Student: The target is 50S ribosomal protein L30e from Candidatus Sysuiplasma superficiale.

Target sequence: MSMDIEGAIKLAVADGKVVMGERSVERCLQKKKAKAVVYASNAPAAAHYSRLRSVRTYRYSGGSVELGAACGKPFSVSVVAITDDSSAQLLGE

Starting minibinder: MSITLKDIVDYMYDNNILENFDVKTATDDDMYDLLNFVISQISDDEDVIEAAKKEFKDELRDYLSQ

All structures and outcomes here are computed predictions, not measurements.

Is Gln41Asn predicted to hurt the binder's binding?

Tutor: No, predicted binding is essentially unchanged, so the start remains the running best. In binder helix 2, Gln41 hydrogen-bonds to target Ser24 and the backbone of Met20, Glu22 and Arg23. The shorter asparagine trades the backbone of Glu22 for that of Ser24, so either amide seems to serve.

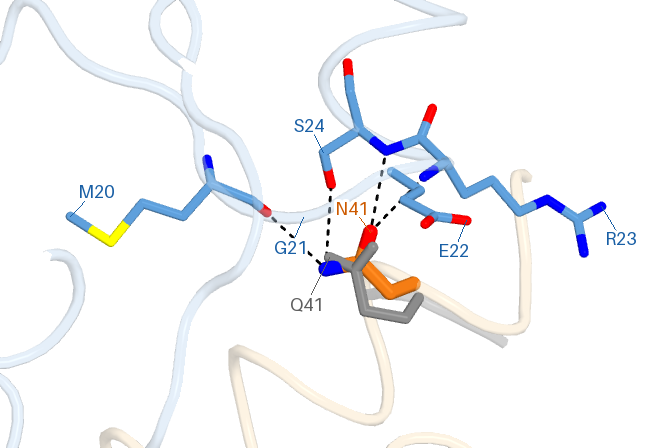
Gln41Asn beside target Met20 to Ser24, with the old side chain gray, the new one orange and target residues blue. Throughout, dashed lines are the polar contacts of just the one model drawn; some don't hold up in repeat predictions, and the text doesn't count them.

Student: Should Ile17Arg/Phe21Ile/Asp44Leu be expected to bind worse than the running best?

Tutor: Yes, far worse in the prediction. Originally, these binder loop residues meet target Ser76, Pro74 and the Arg23/Arg27 pair, respectively. The variant cannot be placed reliably on the target, so its contacts cannot tell us which edit matters.

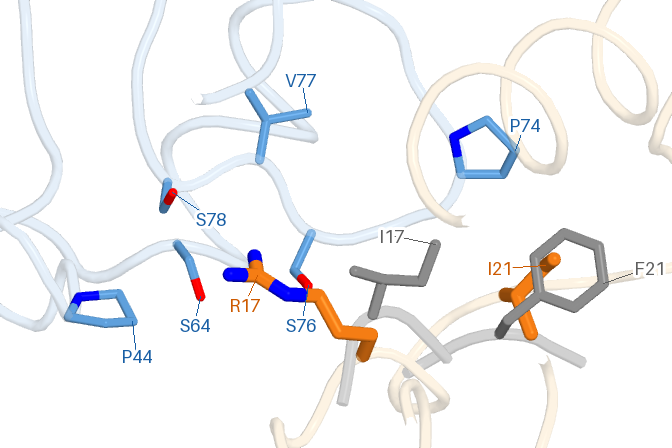
Ile17Arg and Phe21Ile with target Pro74, Ser76 and Val77.

Student: Is Phe37Met expected to increase affinity?

Tutor: No; no change is expected, and Phe37 stays. Its ring, on helix 2, lies against target Met20, Gly21 and Phe75. Methionine loses Gly21 but keeps the others, suggesting that a flexible hydrophobic chain can substitute.

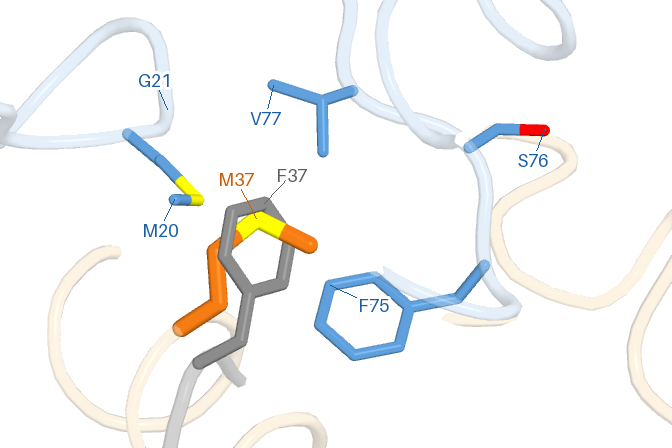
Phe37Met with target Met20, Gly21 and Phe75.

Student: Does Phe21Tyr/Leu34Glu hurt predicted binding?

Tutor: Yes, severely, and no dependable pose emerges. Binder Phe21 and Leu34 ordinarily cover target Pro74 and Phe75. Burying a hydroxyl and a charge on that nonpolar patch is probably costly, though their effects cannot be separated.

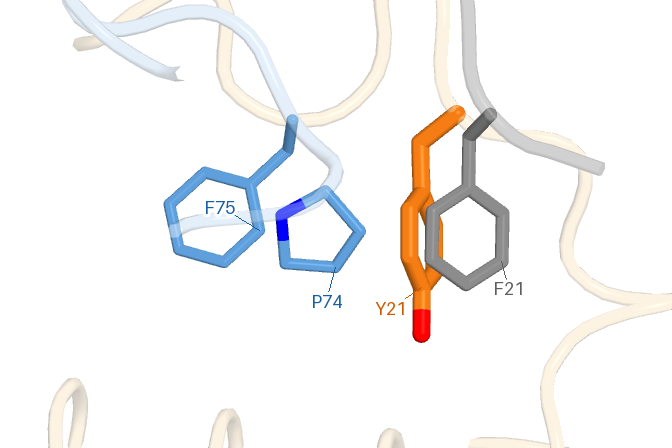
Phe21Tyr with target Pro74 and Phe75.

Student: Should we expect Asn20Leu to bind worse than the running best?

Tutor: Yes, it is predicted to bind worse. Both side chains rest on target Val65, so the contacts do not explain it. Perhaps this binder loop needs a backbone shape that asparagine adopts more easily.

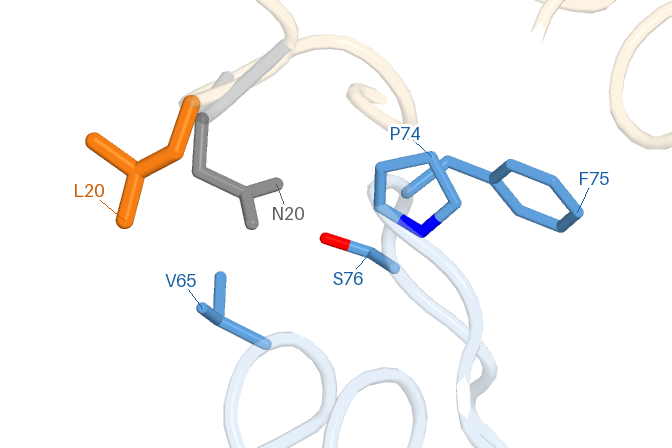
Asn20Leu with target Val65 and Ser76.

Student: Is Ile17Val/Ser43Thr expected to increase affinity?

Tutor: Yes, an increase is expected, and this becomes the running best. Binder Val17 keeps the backbone hydrogen bond to target Ser76 and adds packing against Phe75, while loop position 43 remains marginal. Binder Phe37 also reaches target Val77, although binder Asp44 loses its salt bridge to target Arg23. Snugger hydrophobic packing may be responsible, but neither edit is tested alone.

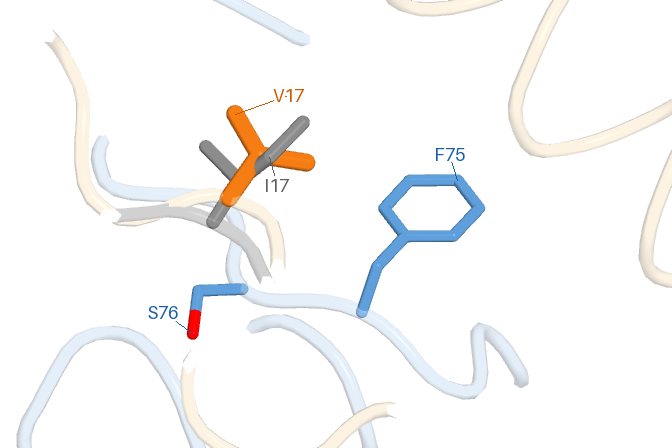
Ile17Val with target Phe75 and Ser76.

Student: Is Phe21Leu/Asp30Ile/Gln41Thr predicted to hurt binding?

Tutor: Yes, the predicted loss is large, with no trustworthy placement. Binder Phe21 and Asp30 previously touch target Pro74, while Gln41 bonds to the target backbone around Glu22. Threonine may be too short for that network, but any of these edits could contribute.

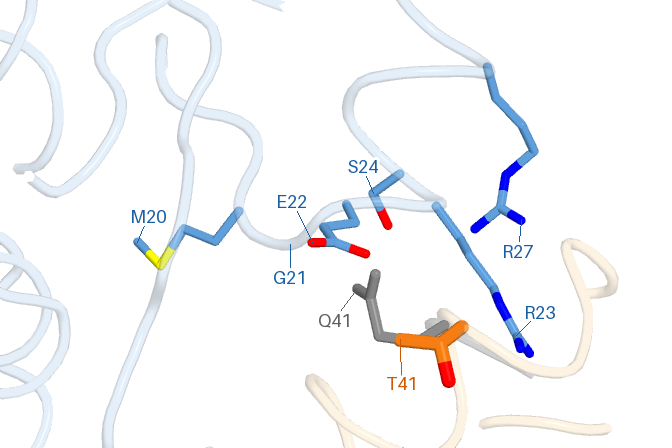
Gln41Thr, overlaid on the earlier design's pose, with target Met20 to Ser24 and Arg27.

Student: Would Asn20Gly/Ile42Leu/Asp62Ala be expected to bind worse than the running best?

Tutor: No, it is predicted to bind better, and all three edits carry forward. Gly20 gives up the contact with target Val65, while the backbone of binder Glu19 gains a hydrogen bond to target Ser76. Position 42 still only grazes target Arg23, and position 62, in helix 3, makes no lasting contact. Glycine may let the loop settle, though its effect is not isolated.

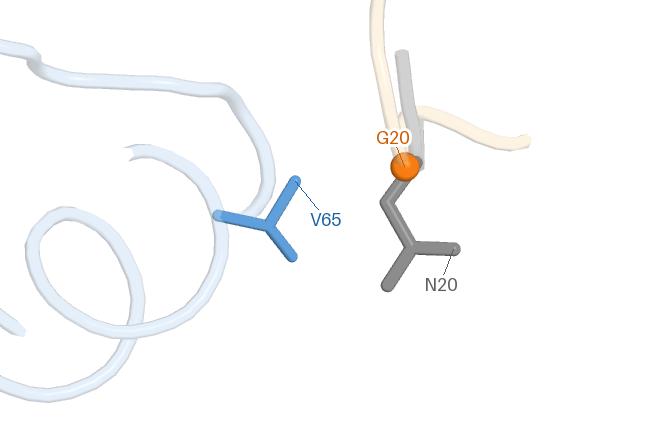
Asn20Gly with target Val65.

Student: Is Gly20Glu/Phe21Arg expected to raise affinity?

Tutor: No; a large decrease is expected. Glu20 finds no stable partner, and Arg21 exchanges the ring's contact with target Pro74 for Val65, Phe75 and a hydrogen bond to Ser76. Binder Glu19 loses its bond to that serine. Lost glycine flexibility or a charge on a nonpolar surface could be the cause.

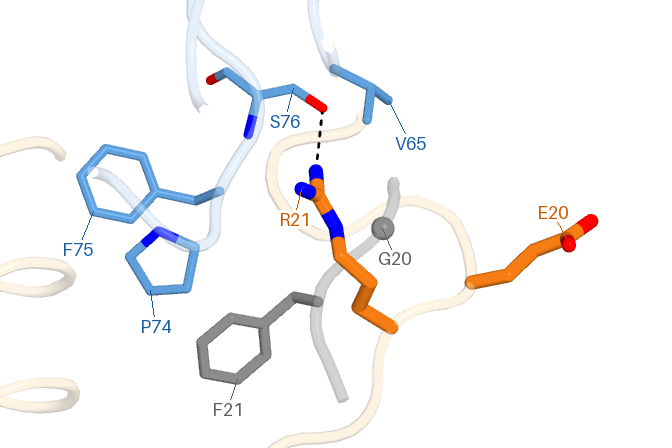
Gly20Glu/Phe21Arg with target Val65, Pro74, Phe75 and Ser76.

Student: Does Asn16Phe/Val17Leu/Asp30Gln hurt modelled binding?

Tutor: Yes, greatly. Unlike valine, Leu17 only brushes target Phe75 and Ser76, losing the backbone hydrogen bond, and binder Glu19 also lets go of that serine. Positions 16 and 30 keep similar contacts, so a displaced loop is a plausible, unproven explanation.

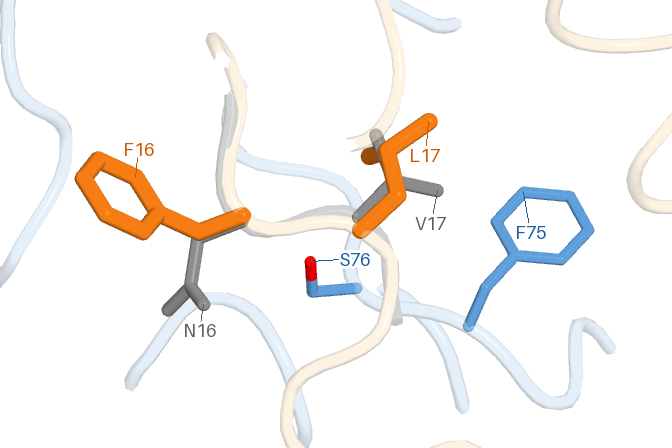
Asn16Phe and Val17Leu with target Phe75 and Ser76.

Student: Should we expect Glu19Lys/Phe37Ile/Ser40Gln to bind worse than the running best?

Tutor: Yes, much worse by prediction. Lys19 keeps glutamate's contacts, but Ile37 loses target Gly21 and Val77, and Gln40 loses the backbone hydrogen bond to target Ser24. Helix 2 may sit less well with branched isoleucine replacing the ring.

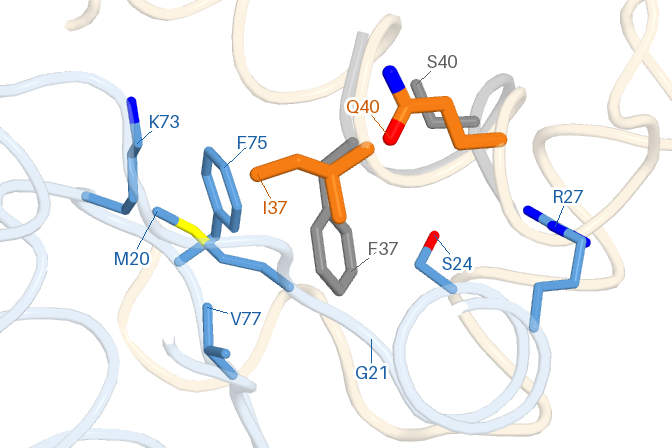
Phe37Ile and Ser40Gln with target Gly21, Ser24, Phe75 and Val77.

Student: Is Leu34Phe/Asp44Arg expected to increase affinity?

Tutor: No; a steep drop is expected. In the running best, Asp44 forms a salt bridge with target Lys31. Arginine instead puts positive charge beside target Arg27 and Lys31, which probably repel it. Phe34 still touches target Phe75, though its bulk could also matter.

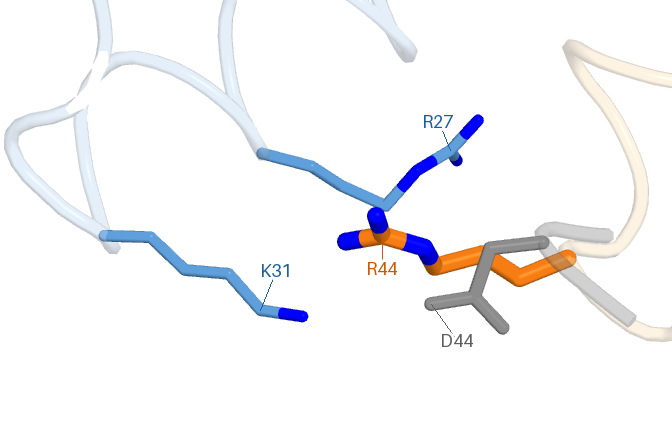
Asp44Arg with target Arg27 and Lys31.

Student: Is Tyr11Arg/Glu19Arg/Phe37Leu predicted to hurt binding?

Tutor: Yes, predicted binding falls sharply. Tyr11, in helix 1, leans on target Arg23, whereas Arg11 brings like charges together. Leu37 loses target Gly21 and Val77, while Arg19 preserves the old contacts. Repulsion and thinner packing may both contribute.

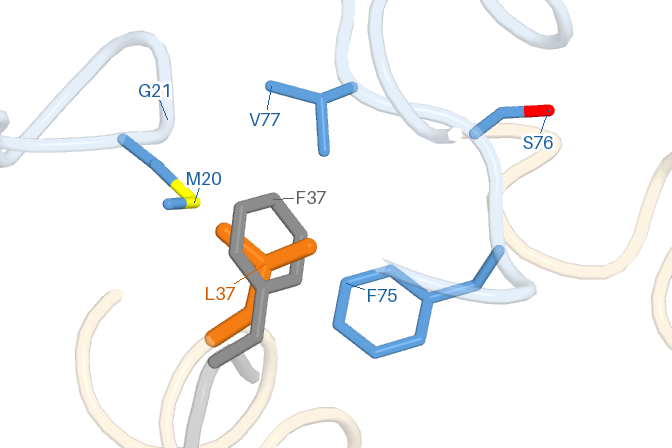
Phe37Leu with target Met20, Gly21, Phe75 and Val77.

Student: Would Leu34Ile/Phe37Met/Ser40His be expected to bind worse than the running best?

Tutor: Yes, weaker binding is predicted. Ile34 retains target Phe75, Met37 loses target Gly21 and Val77, and His40 loses the backbone bond to target Ser24. Since Phe37Met alone is neutral in the starting design, the other edits or the changed background may be responsible.

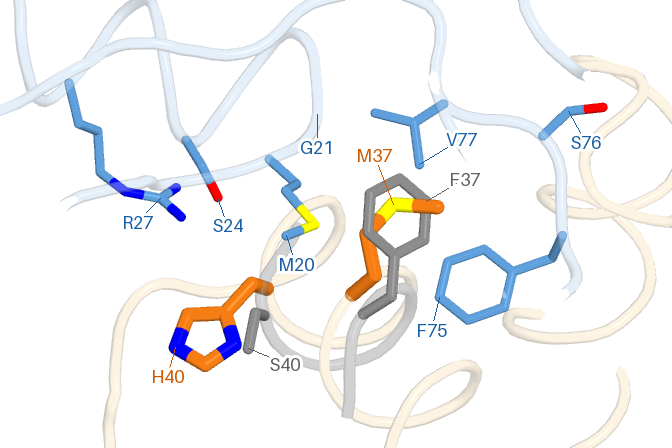
Phe37Met and Ser40His with target Gly21, Ser24, Phe75 and Val77.

Student: Is Glu19Arg alone expected to increase affinity?

Tutor: No; no change is expected, so Glu19 stays. Either residue touches target Val65 and bonds to Ser76 through its own backbone, which may explain why reversing the charge matters little. This points toward Tyr11Arg or Phe37Leu in the earlier combination.

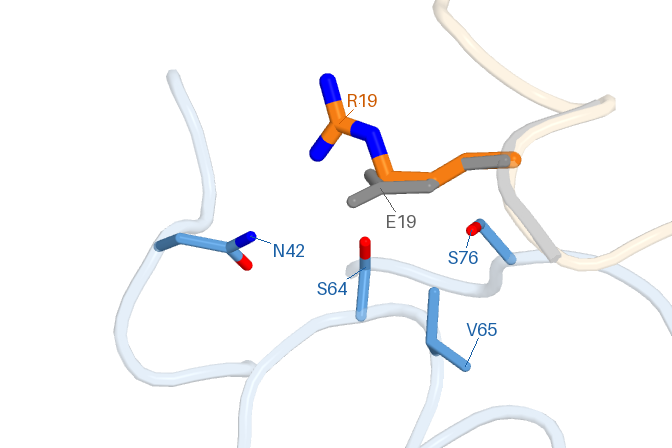
Glu19Arg with target Val65 and Ser76.

Student: Does Val38Thr hurt predicted binding?

Tutor: No, it is predicted to help, and becomes the running best. Neither residue at this helix 2 position steadily touches the target, but binder Phe21 gains contact with target Phe75. Swapping a methyl for a hydroxyl presumably acts indirectly; the contacts do not show how.

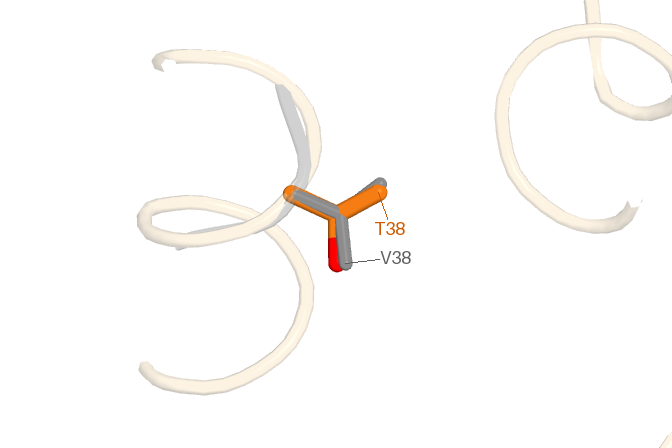
Val38Thr, with no target residue near enough to draw.

Student: Should we expect Asp14Glu/Asn15Arg/Asp44Ile to bind worse than the running best?

Tutor: No, better binding is predicted, and these edits are kept. In helix 1, Arg15 forms a salt bridge with target Glu22 where asparagine has no steady partner, and position 14 remains unengaged. Ile44 gives up the salt bridge to target Lys31 but still lies against Arg27. The new charge pair may outweigh the lost one, though no edit is isolated.

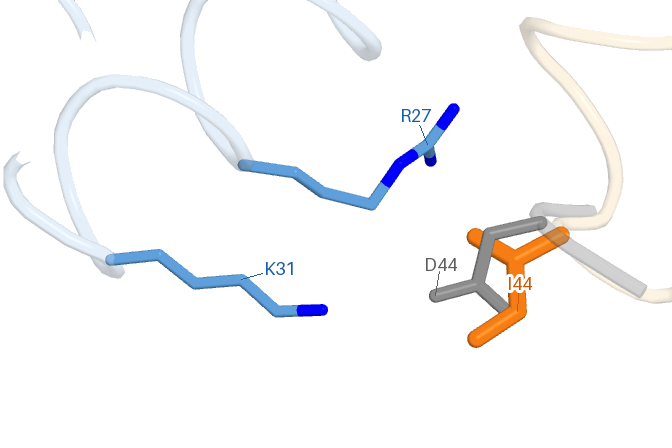
Asp44Ile with target Arg27 and Lys31.

Student: Which design is best overall?

Tutor: That last variant, which has a confidently modelled interface and is predicted to bind far better than the start. It carries Asp14Glu/Asn15Arg/Ile17Val/Asn20Gly/Val38Thr/Ile42Leu/Ser43Thr/Asp44Ile/Asp62Ala.

Its sequence: MSITLKDIVDYMYERNVLEGFDVKTATDDDMYDLLNFTISQLTIDEDVIEAAKKEFKDELRAYLSQ

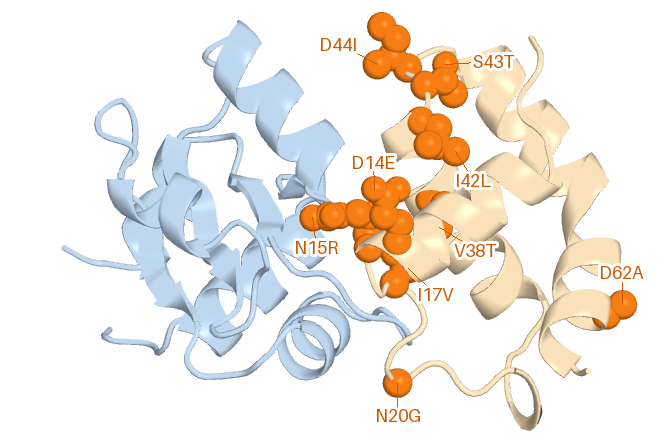
The final complex, with the target pale blue, the binder pale orange and side chains that differ from the start as orange spheres.

Student: What does this target want from a binder?

Tutor: The predictions favor hydrophobic cover over target Pro74, Phe75, Met20 and Val77, supplied by binder Val17, Phe21, Leu34 and Phe37. They also favor an amide at binder position 41 for the target backbone around Glu22, and a loop whose backbone bonds to target Ser76 from positions 17 and 19. Glycine at 20 appears to suit that loop, position 19 tolerates either charge, and threonine is preferred over valine at 38.

Around this core, the favored design pairs binder Arg15 with target Glu22 and binder Asp33 with target Lys73, and rests binder Tyr11 and Ile44 on target arginines.

The predictions disfavor leucine at binder position 20. With less certainty, because the edits come in groups, they also argue against positive charge at 11 or 44, charge at 21 or 34, other replacements of Phe21, leucine at 17, leucine or isoleucine at 37, larger residues at 40 and threonine at 41.